The starting design is a nanobody (VHH) of 123 residues that lies against a largely helical surface of its target, a DUF3310 domain-containing protein. It engages mainly through CDR3 and the neighbouring framework, with a contribution from CDR1. All structures and binding outcomes described here are computed, not measured.

Target sequence: MKKVRNDRVNPSYYTKNGLGCLDVIKAITDGLDPLEAFCIGNVTKYIWRWKDKNGVEDLRKARQYLDFLIQGQEEEHGIKTDRTTSD

Starting design: QVQLVESGGGLVQAGGSLRLSCAASESILSIDFVGWFRQAPGPEREFVATIDVKDGTPYYRNSVKGRFTISRDNAKNTVYLQMNNMKPEDTAVYYCAAFRADGGIGVDDSFYWGQGTQVTVSS

Folding the sequences together gives this model.
């Protein structure tokens, strides 16, 4: 495998055993709405790299994006949900 | 590499209006999401409003619905947040954020934040 020079574009810690973090982000965000995709993409990024880069601080960042996602879901659920099924 | 620059913050009296701008250094047509977040003095940054750049659909947190409007001008690569009937609890640093699902050339090119602009609402 060609060694990628460590730079801001594609640092080596975004590849694990030939699997690219960006490919995983594209897969896991496919079909999500924009806020969901933004949040889940960031969570994936920070969980992917934390041990190689910023340690616990990246875990705290991942938690923050999960909190954004949960906030959005709770507000959207309250707005949309009350009765989709019946009559 | 895309850079986001916020502008339009400042001091406003309660009940007043401000319009924030988030200008992108490159075309926003390749960006799927632009949103505004804010952080008050205190613990947490929170979502405010987002716009799906592909179809223009806006989304708002409940506390700003009816008062804030997010819009875009693709020709100027700019997203706006019109804030009306402002309240002291709207006081915060406002951050623009963007996401491009195609990822550009790497993971760090998929997510962008601006530097923030201060908004202060006096009672």
């Amino acid at each position: 495998m060609k060694k990628v020079r460590n730079d801001r574009v594609n640092p080596s810690y975004y590849t694990k055993n030939g699997l690219g973090c960006l490919d995983v982000i594209k897969a896991i965000t496919d079909g999500l709405d924009p806020l969901e995709a933004f949040c889940i993409g960031n969570v994936t990024k920070y969980i992917w790299r934390w041990k190689d880069k910023n340690g616990v601080e990246d875990l705290r960042k991942a938690r923050q994006y999960l909190d954004f996602l949960i906030q959005g879901q709770e507000e959207e659920h309250g707005i949309k949900t009350d009765r989709t099924t019946s009559d | 590499q895309v850079q986001l620059v916020e502008s339009g913050g400042g001091l406003v009296q309660a009940g007043g209006s401000l319009r924030l701008s988030c200008a992108a250094s490159e075309s926003i047509l390749s960006i799927d999401f632009v949103g505004w977040f804010r952080q008050a003095p205190g613990p947490e940054r929170e979502f405010v409003a987002t716009i799906d750049v592909k179809d223009g659909t806006p989304y708002y947190r409940n506390s700003v619905k009816g008062r804030f409007t997010i819009s875009r001008d693709n020709a100027k690569n700019t997203v706006y947040l019109q804030m009306n009937n402002m309240k002291p609890e709207d006081t915060a640093v406002y951050y623009c954020a963007a996401f491009r699902a195609d990822g550009g050339i790497g993971v760090d090119d998929s997510f962008y934040w601006g530097q923030g602009t201060q908004v202060t609402v006096s009672s």

Residues are numbered sequentially along each chain, not by an antibody scheme. Target Phe38 is the centre of the interface, surrounded by binder Phe33, Phe37, Ala97, Phe99, Phe111 and Trp113. Around this hydrophobic core, binder Asp108 forms salt bridges with target Lys45 and Arg49, and binder Arg61 pairs with target Glu75. Each design is made from the running best, initially this nanobody.

Binding with Asp52Tyr is predicted to worsen. The original CDR2 aspartate only grazes target Pro34, yet the tyrosine variant cannot be placed on the target with confidence. The large ring may lack room there, although so faint a contact does not settle the cause.

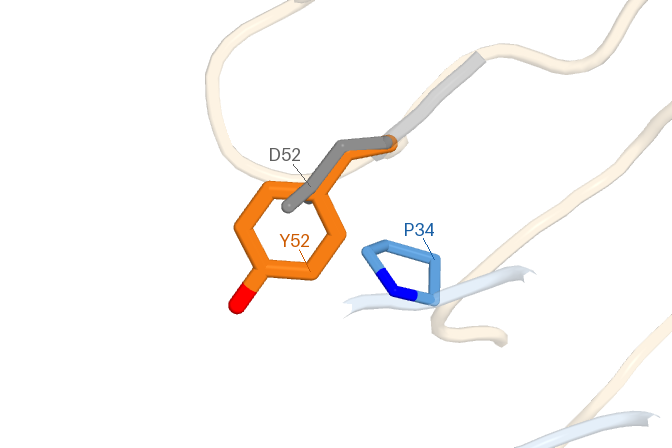
Asp52Tyr near target Pro34, with the variant laid onto the earlier pose, the old side chain gray, the new one orange and target residues blue. Throughout, dashed lines are the polar contacts of just the one model drawn; only those that persist from model to model count as bonds in the text.

The Ser110Gly variant is set against the running best, and its computed binding is inferior. This CDR3 serine lies at the edge of contact with target Leu22, and the variant has no reliable pose. Glycine removes a hydroxyl and frees the backbone, so a loosened loop is one possible explanation.

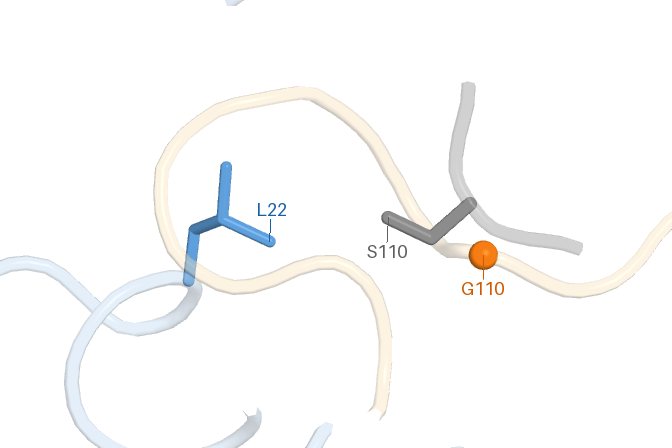
Ser110Gly near target Leu22, with the variant laid onto the earlier pose.

Phe33Ile/Ala101Phe/Ile105Val/Phe111Asp, spanning CDR1 and CDR3 of the binder, greatly strengthens predicted binding and becomes the running best. The pose shifts. Binder Ile33 keeps target Pro34 and Phe38 while exchanging Leu35 for Ala37. Binder Phe101 lies against target Ile25 and Thr29, whereas alanine scarcely reached Lys26, and the shorter Val105 gives up target Val9 and merely brushes Arg8.

Binder Phe111 had covered target Ile25, Phe38, Gly41, Asn42 and Lys45; the aspartate instead hydrogen-bonds to target Tyr46. Binder Phe47 and Thr50 gain hydrogen bonds to target Gln71 and Leu35, respectively, while binder Trp113 leaves Phe38. Removing two rings from around Phe38 may let the nanobody settle more favorably, but the gain cannot be assigned to any one mutation.

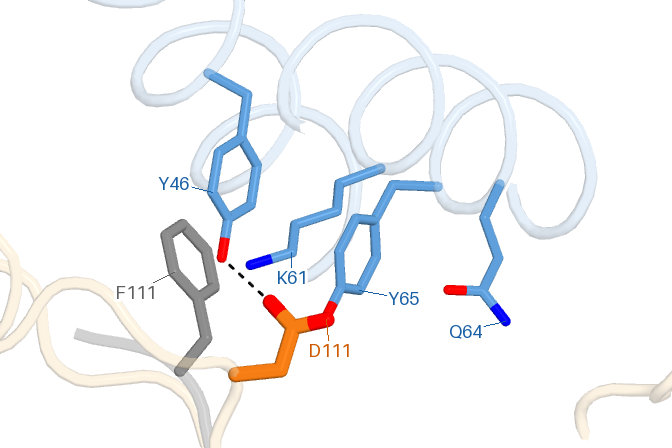
Phe111Asp among target Tyr46, Lys61, Gln64 and Tyr65, with the old binder laid onto the new pose.

Asp52Ile/Thr57Tyr/Tyr59Leu is expected to disfavor complex formation strongly. In the running best, these CDR2 residues face target Pro34 and its neighbours: Asp52 skims the proline, Thr57 rests on it, and Tyr59 covers target Asp33 and Leu35 while hydrogen-bonding to Glu76. No dependable pose emerges for the variant. Leucine cannot supply that hydrogen bond, though the other two mutations may also contribute.

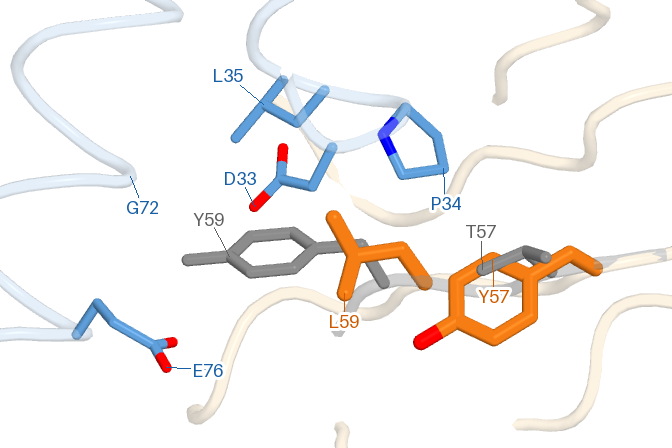
Tyr59Leu and Thr57Tyr beside target Asp33, Pro34, Leu35, Gly72 and Glu76.

Predicted binding with Pro58Val/Phe101Asn/Gly104Ile holds about level, and the mutations are not carried forward. Binder positions 58 and 104 are marginal to the interface both before and after. Asn101 trades the ring's packing against target Ile25 and Thr29 for glancing contacts along the same helix. The phenylalanine may therefore be dispensable, unless the accompanying mutations offset its loss.

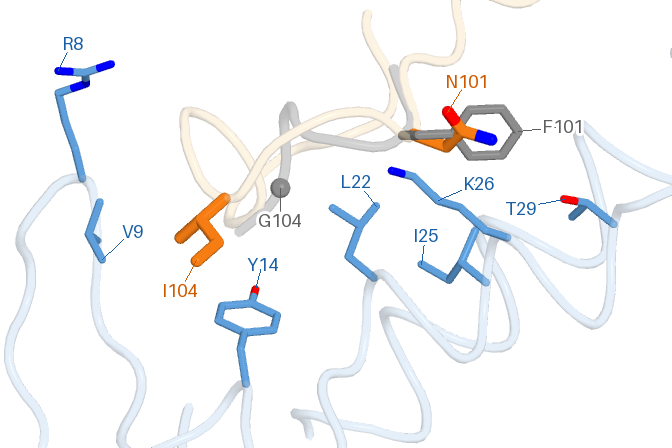
Phe101Asn and Gly104Ile with target Val9, Tyr14, Leu22, Ile25, Lys26 and Thr29.

Compared with the running best, the Ile33Leu/Tyr59His/Ala98Ile/Phe99Ile variant is far inferior in modelled binding. It alters both the CDR2 tyrosine and the core, where binder Ile33 and Phe99 meet target Phe38 and binder Ala98 just reaches it. Phe99 also covers target Ile25, Gly41 and Asn42. Because the variant's placement is uncertain, no new contacts can show which mutation does the damage.

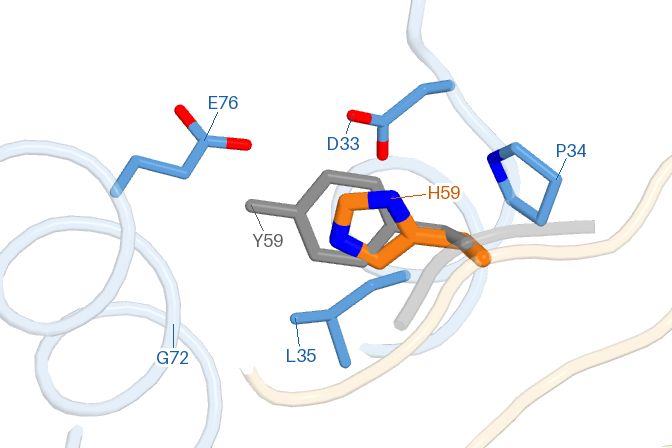
Tyr59His beside target Asp33, Pro34, Leu35, Gly72 and Glu76.

Within the binder's CDR3, Phe99Pro/Phe101Tyr/Val105Ile sharply weakens predicted binding. In a shifted pose, Pro99 touches target Phe38 and Tyr65 but no longer Ile25, Gly41 or Asn42. Tyr101 moves to target Ala37 and Phe38, and Ile105 reaches target Tyr14, Cys21 and Lys45. Meanwhile, binder Ile33 loses target Ala37 and binder Thr50 loses Pro34. Proline restricts the backbone and may redirect the loop, at a cost that the new contacts do not repay.

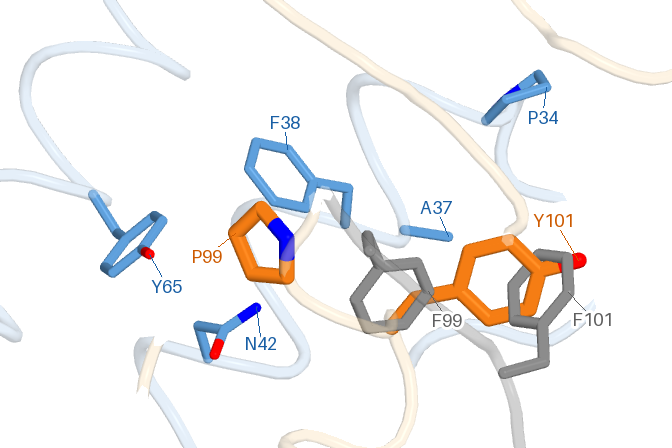
Phe101Tyr and Phe99Pro among target Pro34, Ala37, Phe38, Asn42 and Tyr65, with the old binder laid onto the new pose.

Ile33Val/Ala97Tyr/Val105Met/Val107Asp is predicted to disfavor complex formation heavily. No convincing pose is found. In the running best, binder Val105 and Val107 make little or no steady contact, whereas Ile33 and Ala97 both press against target Phe38. Shortening the isoleucine could leave a gap, and replacing the alanine methyl with a phenol could crowd the core, but neither effect is isolated.

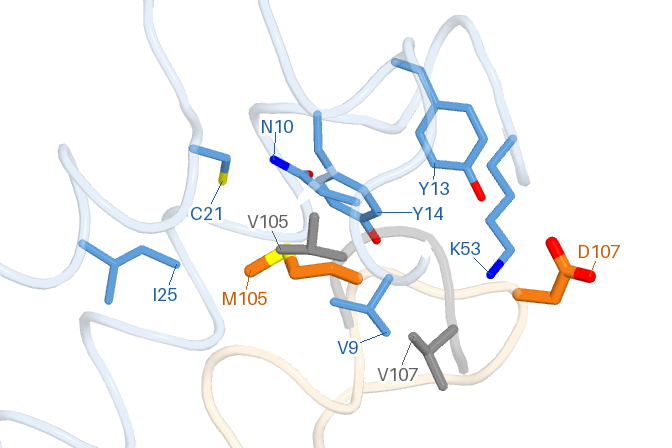
Val105Met and Val107Asp with target Val9, Asn10, Tyr13, Tyr14, Cys21, Ile25 and Lys53.

Computed binding with Asp32Asn improves, and this design becomes the running best. Neither residue at this CDR1 position holds a steady contact with the target, so the effect appears indirect, perhaps through removal of a negative charge or a change in loop conformation. Elsewhere, binder Tyr59 gains a hydrogen bond to the backbone of target Gly72, the backbone of binder Val107 gains one to target Lys45, and binder Phe101 exchanges target Thr29 for Lys26.

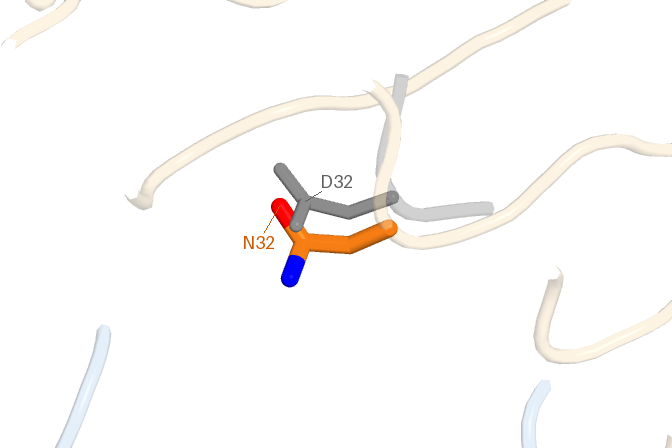
Asp32Asn, with no target residue close enough to be drawn.

The Ile33Leu/Phe99His/Phe101Val variant is set against this new running best, and its predicted binding is much poorer. Binder Leu33 retains target Phe38 but loses Pro34 and Ala37. His99 keeps Phe38 and hydrogen-bonds to target Asn42, yet gives up Ile25 and Gly41, while Val101 withdraws from target Ile25 and Lys26. Hydrogen bonds to the backbone of target Gly72 and Glu75 also disappear. The added polar contact seems insufficient to offset this general thinning of the interface.

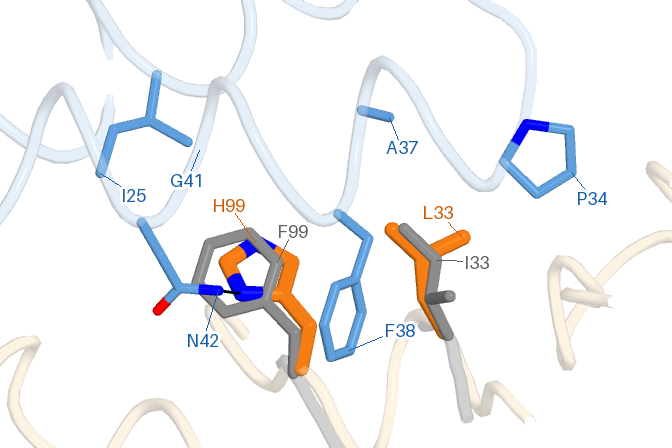
Phe99His and Ile33Leu against target Ile25, Pro34, Ala37, Phe38, Gly41 and Asn42.

Across CDR2 and CDR3 of the binder, Tyr59Ala/Asp102Tyr/Gly106Ser greatly weakens modelled binding. Tyr59 had spanned target Asp33, Pro34, Leu35 and Glu76, with hydrogen bonds to Gly72 and Glu76; alanine reaches only Pro34. Tyr102 finds no stable partner, and Ser106 meets target Asn10. Binder Asp108 loses its hydrogen bonds to target Tyr13 and Tyr14, although Asp109 takes up the one to Tyr13. Truncation of Tyr59 is a plausible, though unproven, main cause.

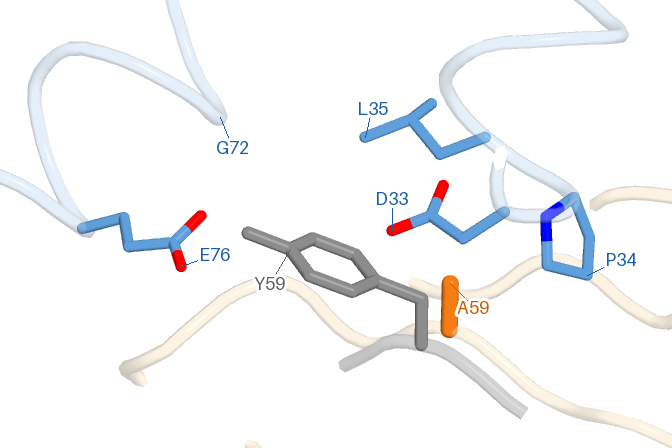
Tyr59Ala beside target Asp33, Pro34, Leu35, Gly72 and Glu76.

Tyr59Gln alone is expected to disfavor complex formation. The glutamine hydrogen-bonds to target Asp33 and the backbone of Leu35, and still rests on Leu35, but it no longer reaches Gly72 or Glu76. This single mutation suggests that the tyrosine's value lies in bridging two segments of the target, with a rigid ring for packing and a hydroxyl at its far end. Hydrogen bonds to only one segment appear to be no substitute.

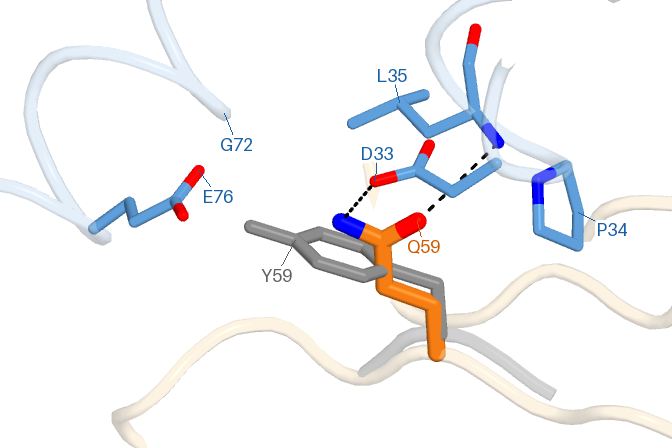
Tyr59Gln beside target Asp33, Pro34, Leu35, Gly72 and Glu76.

Binding with Phe101Leu/Asp102Ser/Ser110Ile is computed to worsen. Binder Leu101 preserves the contacts with target Ile25 and Lys26, and Ser102 loses only a faint touch on Lys26. Ile110 lies against target Asn42 and Lys45 but cannot keep the serine's hydrogen bond to the lysine. Binder Phe99 also trades target Ile25 for Ala37. Depriving a charged target residue of a polar partner may account for part of the decline.

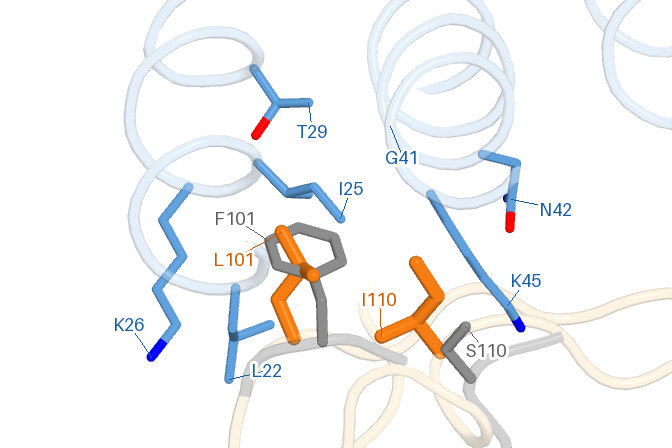
Phe101Leu and Ser110Ile with target Leu22, Ile25, Lys26, Thr29, Gly41, Asn42 and Lys45.

Against the running best, the Ile33Ala/Pro58Leu/Phe99Leu/Phe101Glu variant shows far inferior predicted binding. Binder Ala33 retains only target Phe38, Leu99 loses target Ile25, and Glu101 leaves Ile25 and Lys26, while position 58 remains peripheral. The pose shifts, adding a salt bridge from binder Asp109 to target Arg49 but separating binder Phe37 from target Phe38. The loss of hydrophobic bulk at several neighbouring positions probably outweighs that gain.

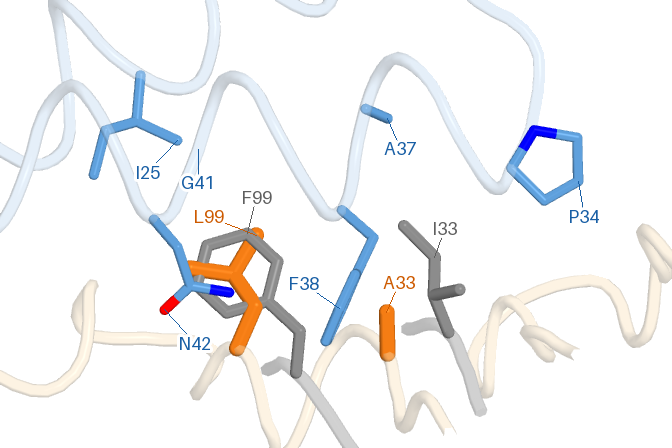
Phe99Leu and Ile33Ala against target Ile25, Pro34, Ala37, Phe38, Gly41 and Asn42.

Val53Ile/Pro58Thr/Phe99Ile, in the binder's CDR2 and CDR3, strengthens predicted binding and becomes the running best. Binder position 53 still has no steady contact, and position 58 still only skims target Pro34. Ile99 keeps target Phe38, Gly41 and Asn42 while releasing Ile25. CDR3 adjusts, bringing binder Phe101, Asp102 and Val105 onto target Thr29, Leu22 and Val9, respectively, at the expense of some hydrogen bonding. A compact branched residue may suit position 99, but credit belongs to the set, particularly as Phe99Ile also appeared in an earlier, strongly disfavored combination.

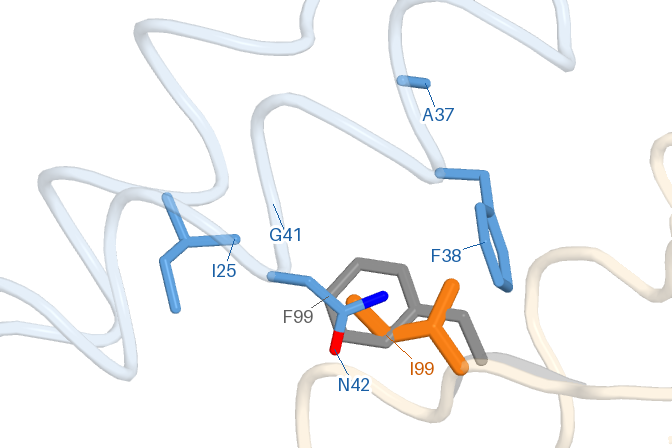
Phe99Ile against target Ile25, Ala37, Phe38, Gly41 and Asn42.

Ile33Phe, which restores the starting residue, is predicted to disfavor complex formation. The ring meets target Pro34, Ala37 and Phe38, just as isoleucine does. However, binder Ala97 loses target Phe38, and binder Asp111 switches its hydrogen bond from target Tyr65 to Tyr46. The larger side chain may disturb the fit of the core, even though binder Tyr59 regains its hydrogen bond to target Glu76.

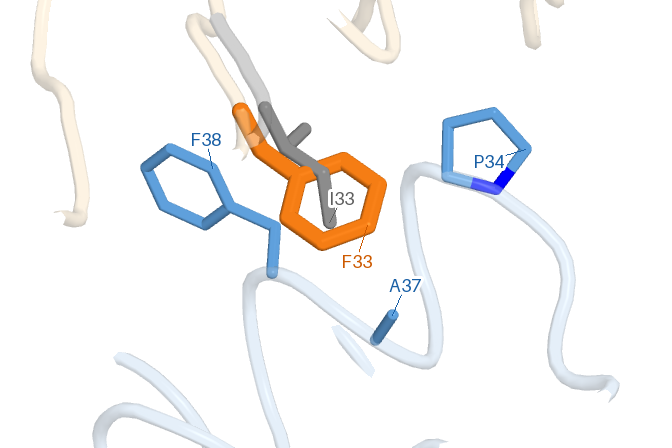
Ile33Phe against target Pro34, Ala37 and Phe38.

The best design overall is therefore Asp32Asn/Phe33Ile/Val53Ile/Pro58Thr/Phe99Ile/Ala101Phe/Ile105Val/Phe111Asp. It has a confidently modelled interface and is predicted to bind far better than the starting nanobody.

Final design: QVQLVESGGGLVQAGGSLRLSCAASESILSINIVGWFRQAPGPEREFVATIDIKDGTTYYRNSVKGRFTISRDNAKNTVYLQMNNMKPEDTAVYYCAAIRFDGGVGVDDSDYWGQGTQVTVSS

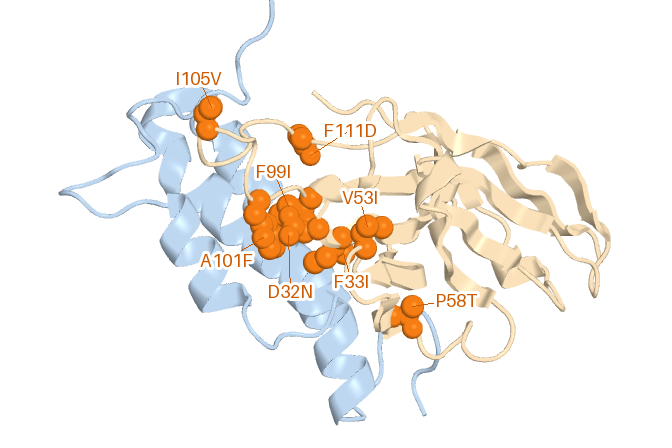
The whole final complex, with the target pale blue, the binder pale orange and the side chains that differ from the start as orange spheres.

For this target, the predictions favor a closely fitted hydrophobic enclosure of Phe38, built from binder Ile33, Phe37, Ala97 and Ile99. Isoleucine is preferred to phenylalanine at position 33 in a direct comparison, and position 99 accommodates either in a suitable background. Beside this core, binder Tyr59 links target Asp33 and Leu35 to the helix bearing Gly72, and every design that replaces it fares worse. Binder Phe101 covers target Ile25 and Thr29, although the need for its ring is less clear, and neutral asparagine is preferred to aspartate at binder position 32.

Around the core, the favored design answers the target's basic residues with acidic and polar ones. Binder Asp109 pairs with target Arg49 and Lys53, Asp111 pairs with target Lys61, and the backbones of Asp108 and Ser110 hydrogen-bond to target Lys45. The unchanged framework residues Arg45, Phe47, Arg61, Asn62 and Trp113 hold the target's helix from Tyr65 to Glu75.

On the evidence of single mutations, the predictions argue against phenylalanine at binder position 33, tyrosine at 52, glutamine at 59 and glycine at 110. Less certainly, since the evidence comes from combinations, they also disfavor a bulky residue at 97, proline or histidine at 99, isoleucine at 110, and thinning the packing at 33, 99 and 101 together.